Binding a helix and an exposed strand on CdiI-2

A protein surface that mixes greasy side chains, charged groups and exposed backbone poses an awkward chemical problem. A binder gains by covering the greasy parts, but each polar group it buries loses its water and needs a new hydrogen-bond partner. The site considered here, on the Burkholderia immunity protein CdiI-2, presented that mixture across a helix, a loop and the edge of a strand.

The target sequence was: MAIDLFCYLSIDRGAAESDLNKIRSNHSELFEGKFLISPVRDADFSLKEIAAEHGLVAESFFLVSLNDKNSADLIPIVSKILVDGFNGGAILILQDNEYRR

The starting binder was this nanobody: EVQLVESGGGVVQPGGSLRLSCAASGFTVSDLVMYWYRQAAGIERELIARIGLLGTIYYVDSVKGRFTISRDNSENTMYLQMNSLRAEDTGLYYCAKAPEPLIVVTGNLIWGQGTLVTVSS

Here is the predicted structure of the unmutated complex.
Amino acid sequence: MAIDLFCYLSIDRGAAESDLNKIRSNHSELFEGKFLISPVRDADFSLKEIAAEHGLVAESFFLVSLNDKNSADLIPIVSKILVDGFNGGAILILQDNEYRR
Amino acid sequence: EVQLVESGGGVVQPGGSLRLSCAASGFTVSDLVMYWYRQAAGIERELIARIGLLGTIYYVDSVKGRFTISRDNSENTMYLQMNSLRAEDTGLYYCAKAPEPLIVVTGNLIWGQGTLVTVSS
């Protein structure tokens, strides 16, 4: 089962990447093989529209993907780490856990 | 039914202390990101403190070192300890919660009614 966390942020790409680098280094046991973090990118209009449906004006976006199938039970703690890890703005995390084959 | 009830506001002299409480019902205070905001007359509400899902705490610079946010799961209550109060701390103090357990948004917070803090000589 493919599981992705779609992470929308109200802070800009540079600020988000700075906070995300701290999160990676503080939680290397998770992000050095169990979960993969995409580069942060500027939110385009499609990403901004999705976030706006949930009450967030998105400036940046990144993806966290489950990389090790045996680590799926860690998704709740990963989500909490991400929620707590961005000091300068709001975050919206949408989990794509629809079944895809 | 979700409910947030603030208490502990009052009149205090500059340099004094107050402890605000935010009693929650209908949810567990540790399952959601929780916030303290304040609003002075004629000004938009401002975030002053936030406590995250793993206990990570944020303060706005103007209250750092003077205010302490905490929560007590056994009482299902969040607190704001306010020390070294100043006249500019006068306002309505609101607690708020995130709308969902794992999602933080700025536009859809759920609010209490507020408790008034007046700092005057």
């Amino acid at each position: 089962m493919a599981i992705d966390l779609f992470c929308y942020l109200s802070i800009d790409r540079g600020a988000a990447e700075s906070d995300l680098n701290k999160i990676r280094s503080n939680h290397s046991e998770l992000f050095e093989g169990k979960f993969l973090i995409s580069p942060v990118r500027d939110a385009d209009f499609s990403l901004k529209e999705i976030a706006a449906e949930h009450g967030l004006v998105a400036e940046s976006f990144f993806l966290v993907s489950l990389n090790d199938k045996n680590s799926a039970d860690l998704i709740p703690i990963v989500s909490k780490i991400l929620v707590d890890g961005f000091n300068g703005g709001a975050i919206l995390i949408l989990q794509d856990n629809e079944y895809r084959r | 039914e979700v409910q947030l009830v603030e208490s502990g506001g009052g009149v205090v002299q500059p340099g004094g202390s107050l402890r605000l409480s935010c009693a929650a019902s209908g949810f567990t205070v540790s399952d959601l990101v929780m916030y303290w905001y304040r609003q002075a007359a004629g000004i938009e509400r401002e975030l002053i403190a936030r406590i995250g899902l793993l206990g990570t705490i944020y303060y706005v610079d103007s209250v750092k070192g003077r205010f302490t946010i905490s929560r007590d799961n056994s009482e299902n209550t969040m607190y704001l300890q306010m020390n070294s109060l100043r006249a500019e701390d006068t306002g309505l103090y609101y607690c708020a919660k995130a709308p969902e357990p794992l999602i933080v948004v700025t536009g859809n917070l759920i609010w209490g009614q507020g408790t008034l803090v007046t700092v005057s000589s």

All structures and binding outcomes here came from prediction, and none was measured. Residues are numbered sequentially along each chain, not by an antibody scheme. Each mutant was made from the best binder so far, called the working design, and compared with it.

In the starting model, the binder's CDR2 loop set Leu53, Leu54 and Thr56 against the target helix that carries Asp84, while its Arg50 reached the following loop. In CDR3, binder residues Leu102 to Val105 lay near the target strand at Ile91 and Leu92.

Once R50V/L54W was made, the binder was predicted to grip more loosely than the starting design. Binder Arg50 had hydrogen-bonded to the backbone of target Phe86, and Leu54 had nestled against target Ile77, Lys80, Ile81 and Asp84. The mutant could not be placed reliably, and either the loss of a donor or the bulk of tryptophan might have been responsible.

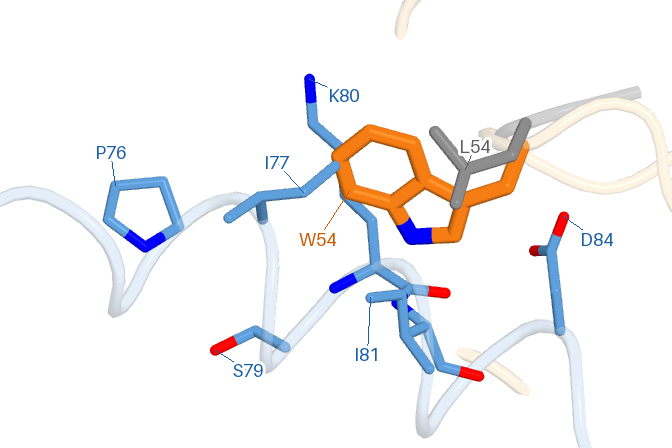
L54W is laid onto the earlier pose near target Ile77, Lys80, Ile81 and Asp84, with the old side chain gray, the new one orange and target residues blue. These views use one predicted model apiece and draw its polar contacts as dashes; some don't hold up in repeat predictions, and the text doesn't count them.

With L102Q, predicted affinity decreased. The binder's leucine had rested against target Ser79, and no trustworthy arrangement emerged for glutamine. An amide costs more to take out of water than a hydrocarbon, which may have mattered here.

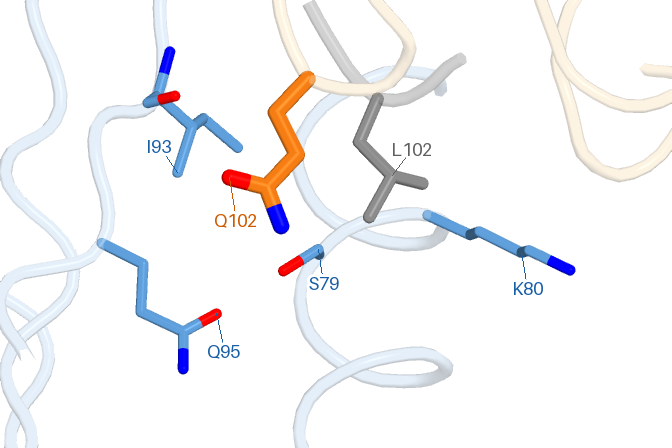
L102Q is shown with target Ser79, Lys80, Ile93 and Gln95.

Introduced into this binder, L53K/T106Y was a computed setback. Binder Leu53 had covered target Lys80 and Val83, whereas Thr106 only grazed target Ala90. A new lysine beside the target's own could be repulsive, but the mutant's position was uncertain and the larger tyrosine might also have interfered.

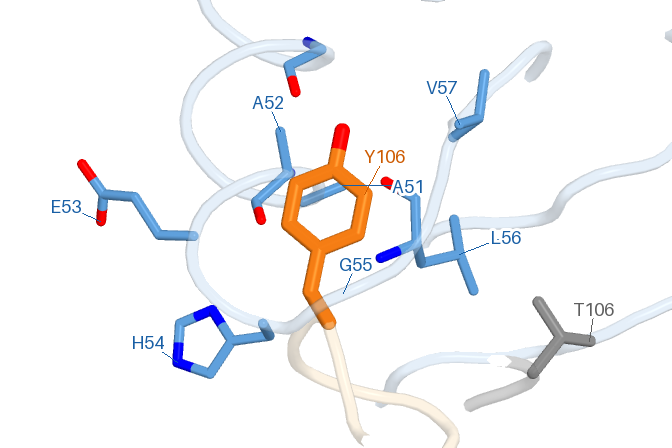
T106Y is overlaid on the earlier pose near target His54, Gly55 and Leu56.

T56I/L102Y loosened the predicted grip. Binder Thr56 had hydrogen-bonded to target Asp84 through both backbone and side chain, and Leu102 had touched target Ser79. Both replacements added bulk, though without a dependable model of the complex neither could be singled out.

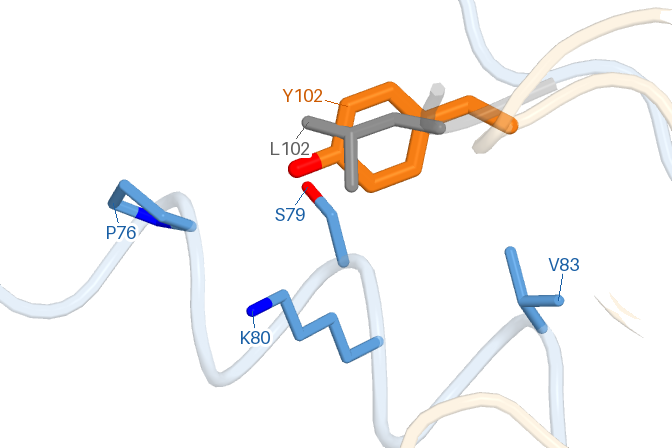
L102Y appears beside target Pro76, Ser79, Lys80 and Val83.

With T56V/I57T, predicted affinity increased, and this mutant became the working design. Valine has nearly the shape of threonine, with a methyl in place of the hydroxyl. Binder Val56 gave up the side-chain hydrogen bond to target Asp84 but kept the packing and the backbone bond, and the backbone of binder Gly55 now bonded to Asp84 too. Binder Arg50 lost its link to target Phe86. Position 57 made no lasting contact before or after, so the pair may have worked by settling the loop around the aspartate.

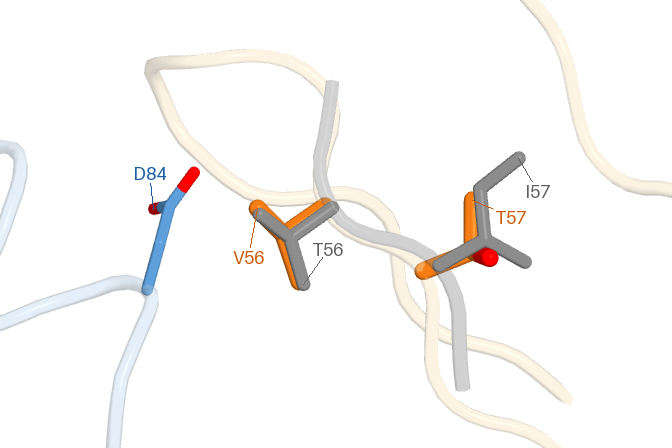
T56V/I57T is shown with target Asp84.

V56L was a large setback for predicted binding. The binder's valine had sat against target Asp84 while its backbone bonded to that residue, and the leucine mutant found no convincing placement. Leucine reaches farther and branches one carbon later, so it may have disturbed a close fit.

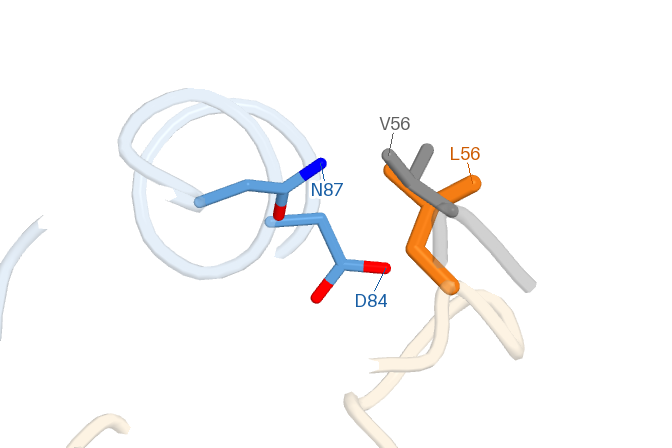
V56L is drawn beside target Asp84 and Asn87.

Once L54W was made alone, the binder was expected to hold far more loosely than the working design. Leucine's seat among target Ile77, Lys80 and Ile81 gave way to an unresolved interface. Tryptophan was therefore damaging without any edit at binder Arg50, plausibly because its rigid double ring did not fit against the helix.

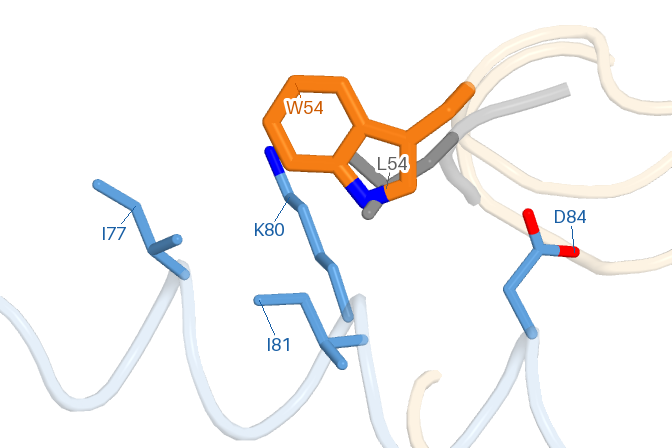
L54W is shown among target Ile77, Lys80, Ile81 and Asp84.

With L53W/V105I, computed affinity fell sharply. Binder Leu53 had lain on target Lys80 and Val83, and binder Val105 on target Leu56. Both edits kept the hydrophobic character while adding volume, which suggests crowding, although the modelled complex was too uncertain to show where.

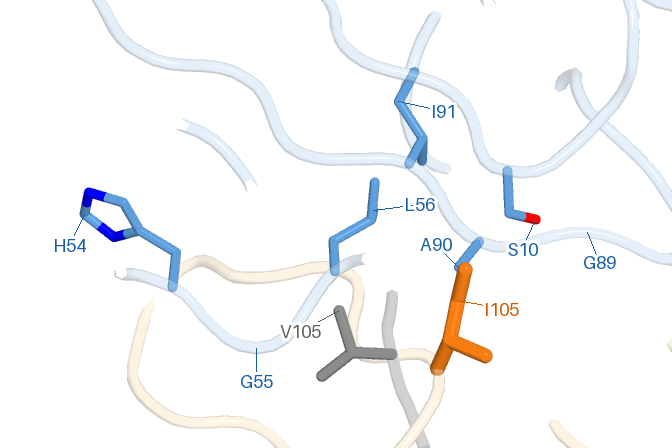
V105I is superimposed on the earlier pose near target His54, Gly55, Leu56 and Ala90.

V29T/P99K was a predicted improvement, and both edits joined the working design. Neither position, in CDR1 and CDR3 respectively, touched the target steadily before or after. Elsewhere, binder Arg50 regained its bond to the backbone of target Phe86, while binder Leu102 and Val104 lost packing against target Val83 and Ala90, respectively. These contacts did not explain the gain, though replacing a proline can change the shapes open to a loop.

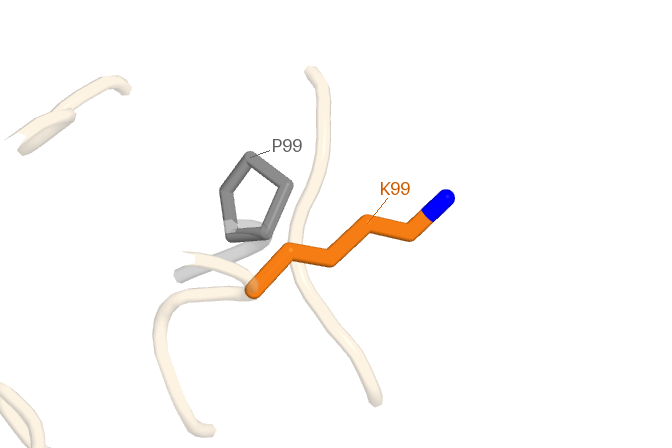
P99K is shown with no target residue close enough to draw.

After L53H/I103M, the modelled grip was far looser. Binder Leu53 had contacted target Lys80 and Val83, and Ile103 had leaned on target Leu92. The new contacts could not be established. Histidine is more polar than leucine, and methionine is floppier than isoleucine and less inclined to form a strand, so either could have contributed.

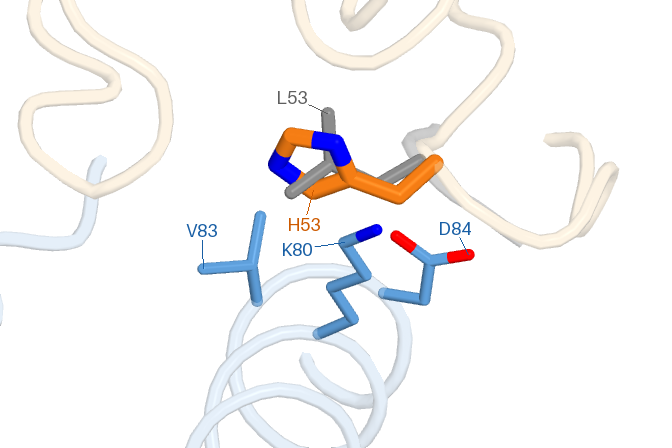
L53H appears with target Lys80, Val83 and Asp84.

With L102W/V104E, predicted affinity decreased. Both binder positions kept their backbone hydrogen bonds to the target strand, at Ile93 and Ile91, but their side chains shifted. Trp102 exchanged packing on target Ile93 for Lys80, and Glu104 exchanged target Val83 for Ala90. Binder Arg50 also moved its bonds from the backbone of target Phe86 and Gly89 to that of Val83. Strand pairing apparently could not make up for a poorer side-chain match, perhaps including a charge next to target Ile91.

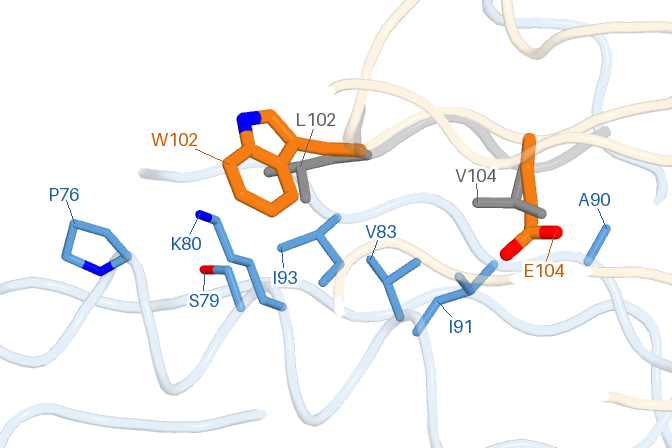
L102W/V104E is shown with target Ser79, Lys80, Val83, Ala90, Ile91 and Ile93.

R50H/L53I was a major computed setback. Binder Arg50 had bonded to the backbone of target Phe86 and Gly89, and Leu53 had covered target Lys80 and Val83. Histidine lacks arginine's reach, while isoleucine moves a branch next to the binder's backbone. No reliable complex emerged, and the two effects could not be separated.

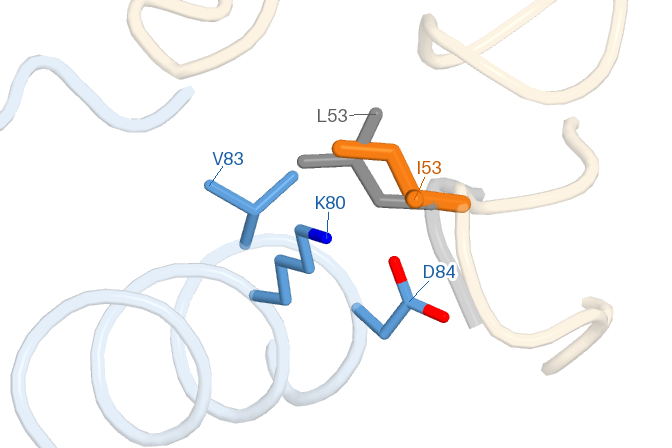
L53I is drawn against target Lys80, Val83 and Asp84.

Once L54F/V105I was made, the binder was predicted to hold much more weakly. Binder Leu54 had fitted against target Ile77, Lys80 and Ile81, and Val105 against target Gly55 and Leu56, but the mutant's placement was unclear. A poorly fitting ring at 54 would agree with the tryptophan result, although V105I had not been tested alone.

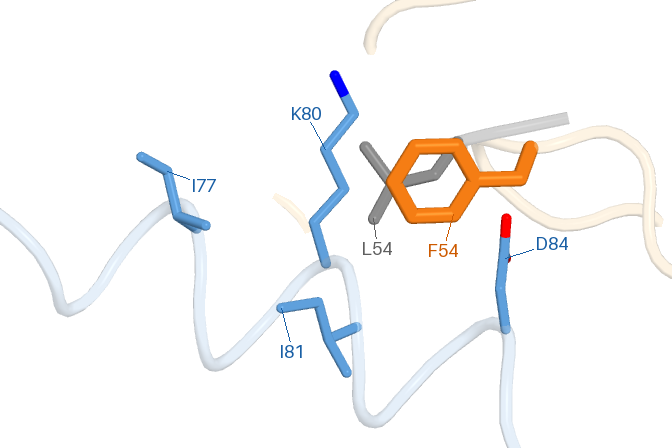
L54F is shown among target Ile77, Lys80, Ile81 and Asp84.

With G52D, expected affinity dropped steeply. Binder Gly52 had only brushed target Asp84, and the mutant had no well-defined binding position. The edit probably put one carboxylate close to another, in a spot with little room. A residue can matter for the space it leaves empty.

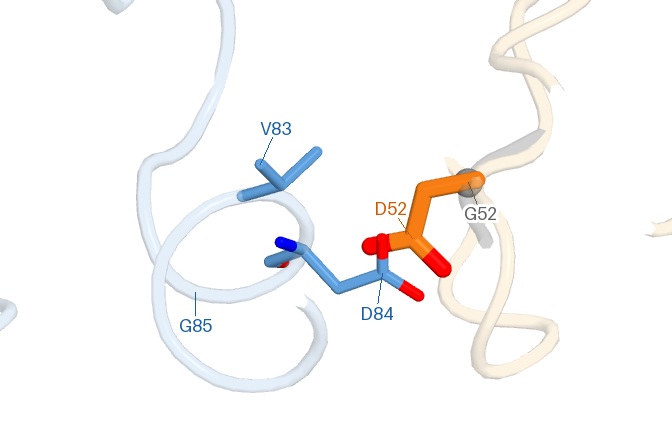
G52D is laid onto the earlier pose beside target Val83, Asp84 and Gly85.

L102V was a severe setback for modelled binding. The binder's leucine had spanned target Ser79 and Ile93 while pairing with the Ile93 backbone. The valine mutant yielded no credible complex, and its shorter side chain may have been unable to bridge helix and strand.

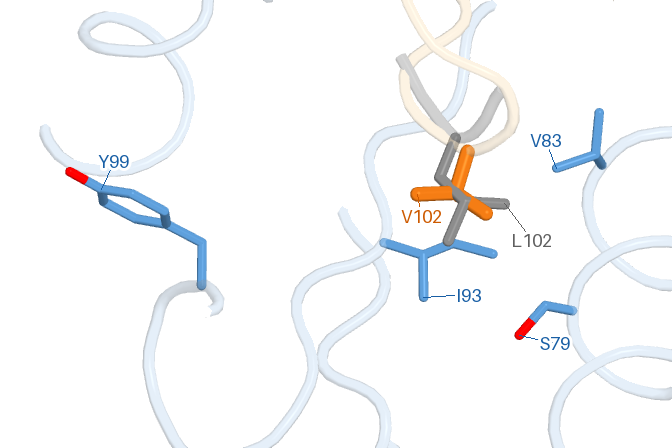
L102V appears with target Ser79, Val83, Ile93 and Tyr99.

L54W/G55R left the predicted grip far looser than the working design's. Both binder positions had offered backbone hydrogen bonds to target Asp84, and their new arrangement could not be determined. Tryptophan had already done badly alone, so this said little about arginine, although replacing glycine can strain a turn.

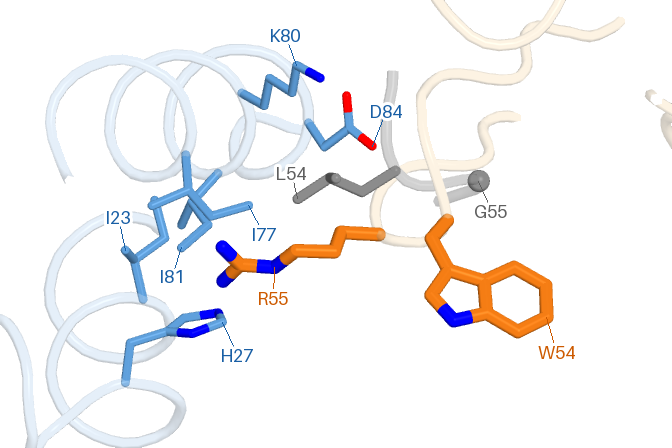
L54W/G55R is overlaid on the earlier pose near target Ile77, Lys80, Ile81 and Asp84.

With K99I/L102I, computed affinity decreased greatly. Binder Lys99 had no stable target contact, whereas Leu102 had touched target Ser79 and Ile93. The mutant's interface was uncertain. Isoleucine branches next to the backbone as valine does, hinting at a shared shape problem at 102, but an effect from 99 remained possible.

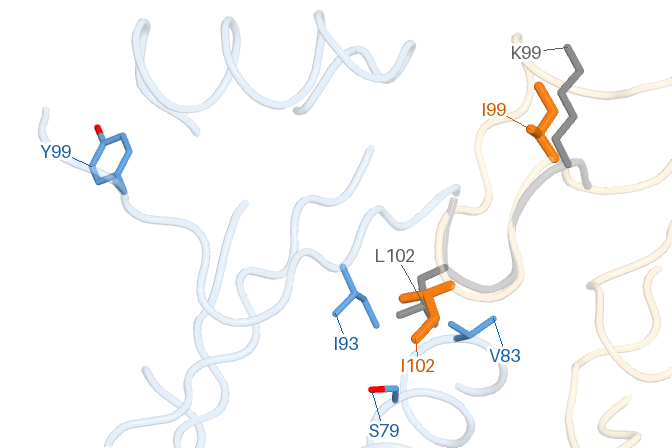
K99I/L102I is shown with target Ser79, Val83, Ile93 and Tyr99.

Y58N was a large predicted improvement and was carried into the working design. Binder Tyr58 had lain against target Asn87 and Gly88, and the smaller asparagine kept only the Gly88 contact. Binder Arg50 meanwhile gained hydrogen bonds to the backbone of target Val83 and Gly88, kept its bond to Gly89 and released Phe86. Removing the ring may have let the arginine settle better among the carbonyl oxygens where the helix ends.

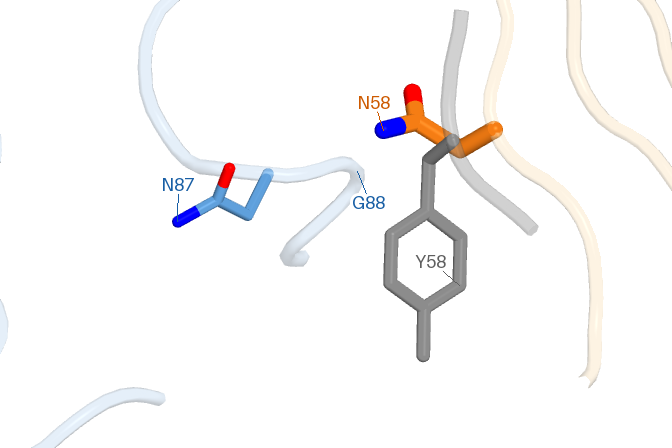
Y58N is drawn beside target Asn87 and Gly88.

Once L54D/L102Y was made, the binder was expected to grip far more loosely. Its leucines had met target Ile77, Lys80 and Ile81 from CDR2 and Ser79 and Ile93 from CDR3, and the mutant could not be positioned with any certainty. Aspartate would bring charge to a greasy patch near target Asp84, and tyrosine would add a broad ring, so both were plausible causes.

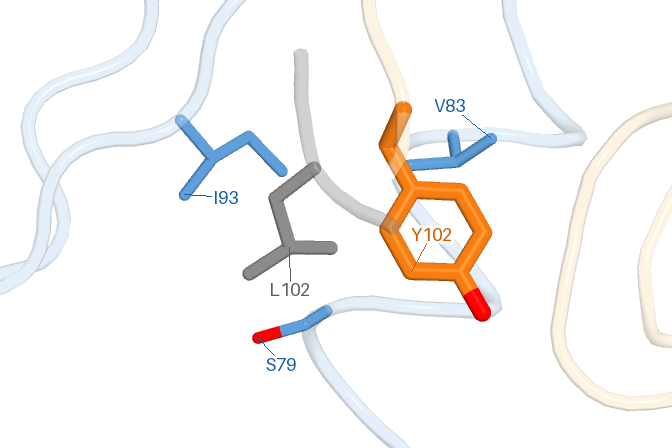
L102Y is superimposed on the earlier pose near target Ser79, Val83 and Ile93.

The best design overall carried V29T/T56V/I57T/Y58N/P99K. It had a confidently modelled interface and was predicted to bind far better than the start.

Its sequence was: EVQLVESGGGVVQPGGSLRLSCAASGFTTSDLVMYWYRQAAGIERELIARIGLLGVTNYVDSVKGRFTISRDNSENTMYLQMNSLRAEDTGLYYCAKAKEPLIVVTGNLIWGQGTLVTVSS

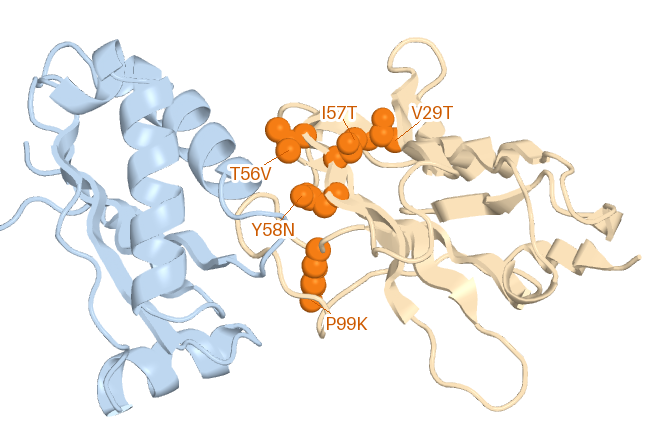
The whole final complex is shown with the target pale blue, the binder pale orange and the side chains that differ from the start as orange spheres.

Against the target helix, the predictions favored a CDR2 whose backbone, from positions 53 to 56, hydrogen-bonded to target Asp84. That arrangement did best with leucines at binder positions 53 and 54, glycines at 52 and 55, and a compact valine at 56. At the target loop around Gly88, they favored the long hydrogen-bond donor Arg50 on the binder, with a small polar asparagine nearby at 58.

Along the target strand, the predictions favored a CDR3 that paired its backbone with target Ile91 and Ile93 and presented aliphatic side chains: leucine at 102, isoleucine at 103, and valines at 104 and 105. They argued against aromatic rings at binder position 54, an acid at 52, leucine at 56, and a shorter or polar residue at 102. Mutants that put charge on the greasy contacts also fared worse, though always alongside another edit. In these models the site rewarded closely fitted side chains and well-partnered backbone, and extra bulk at the interface did not help.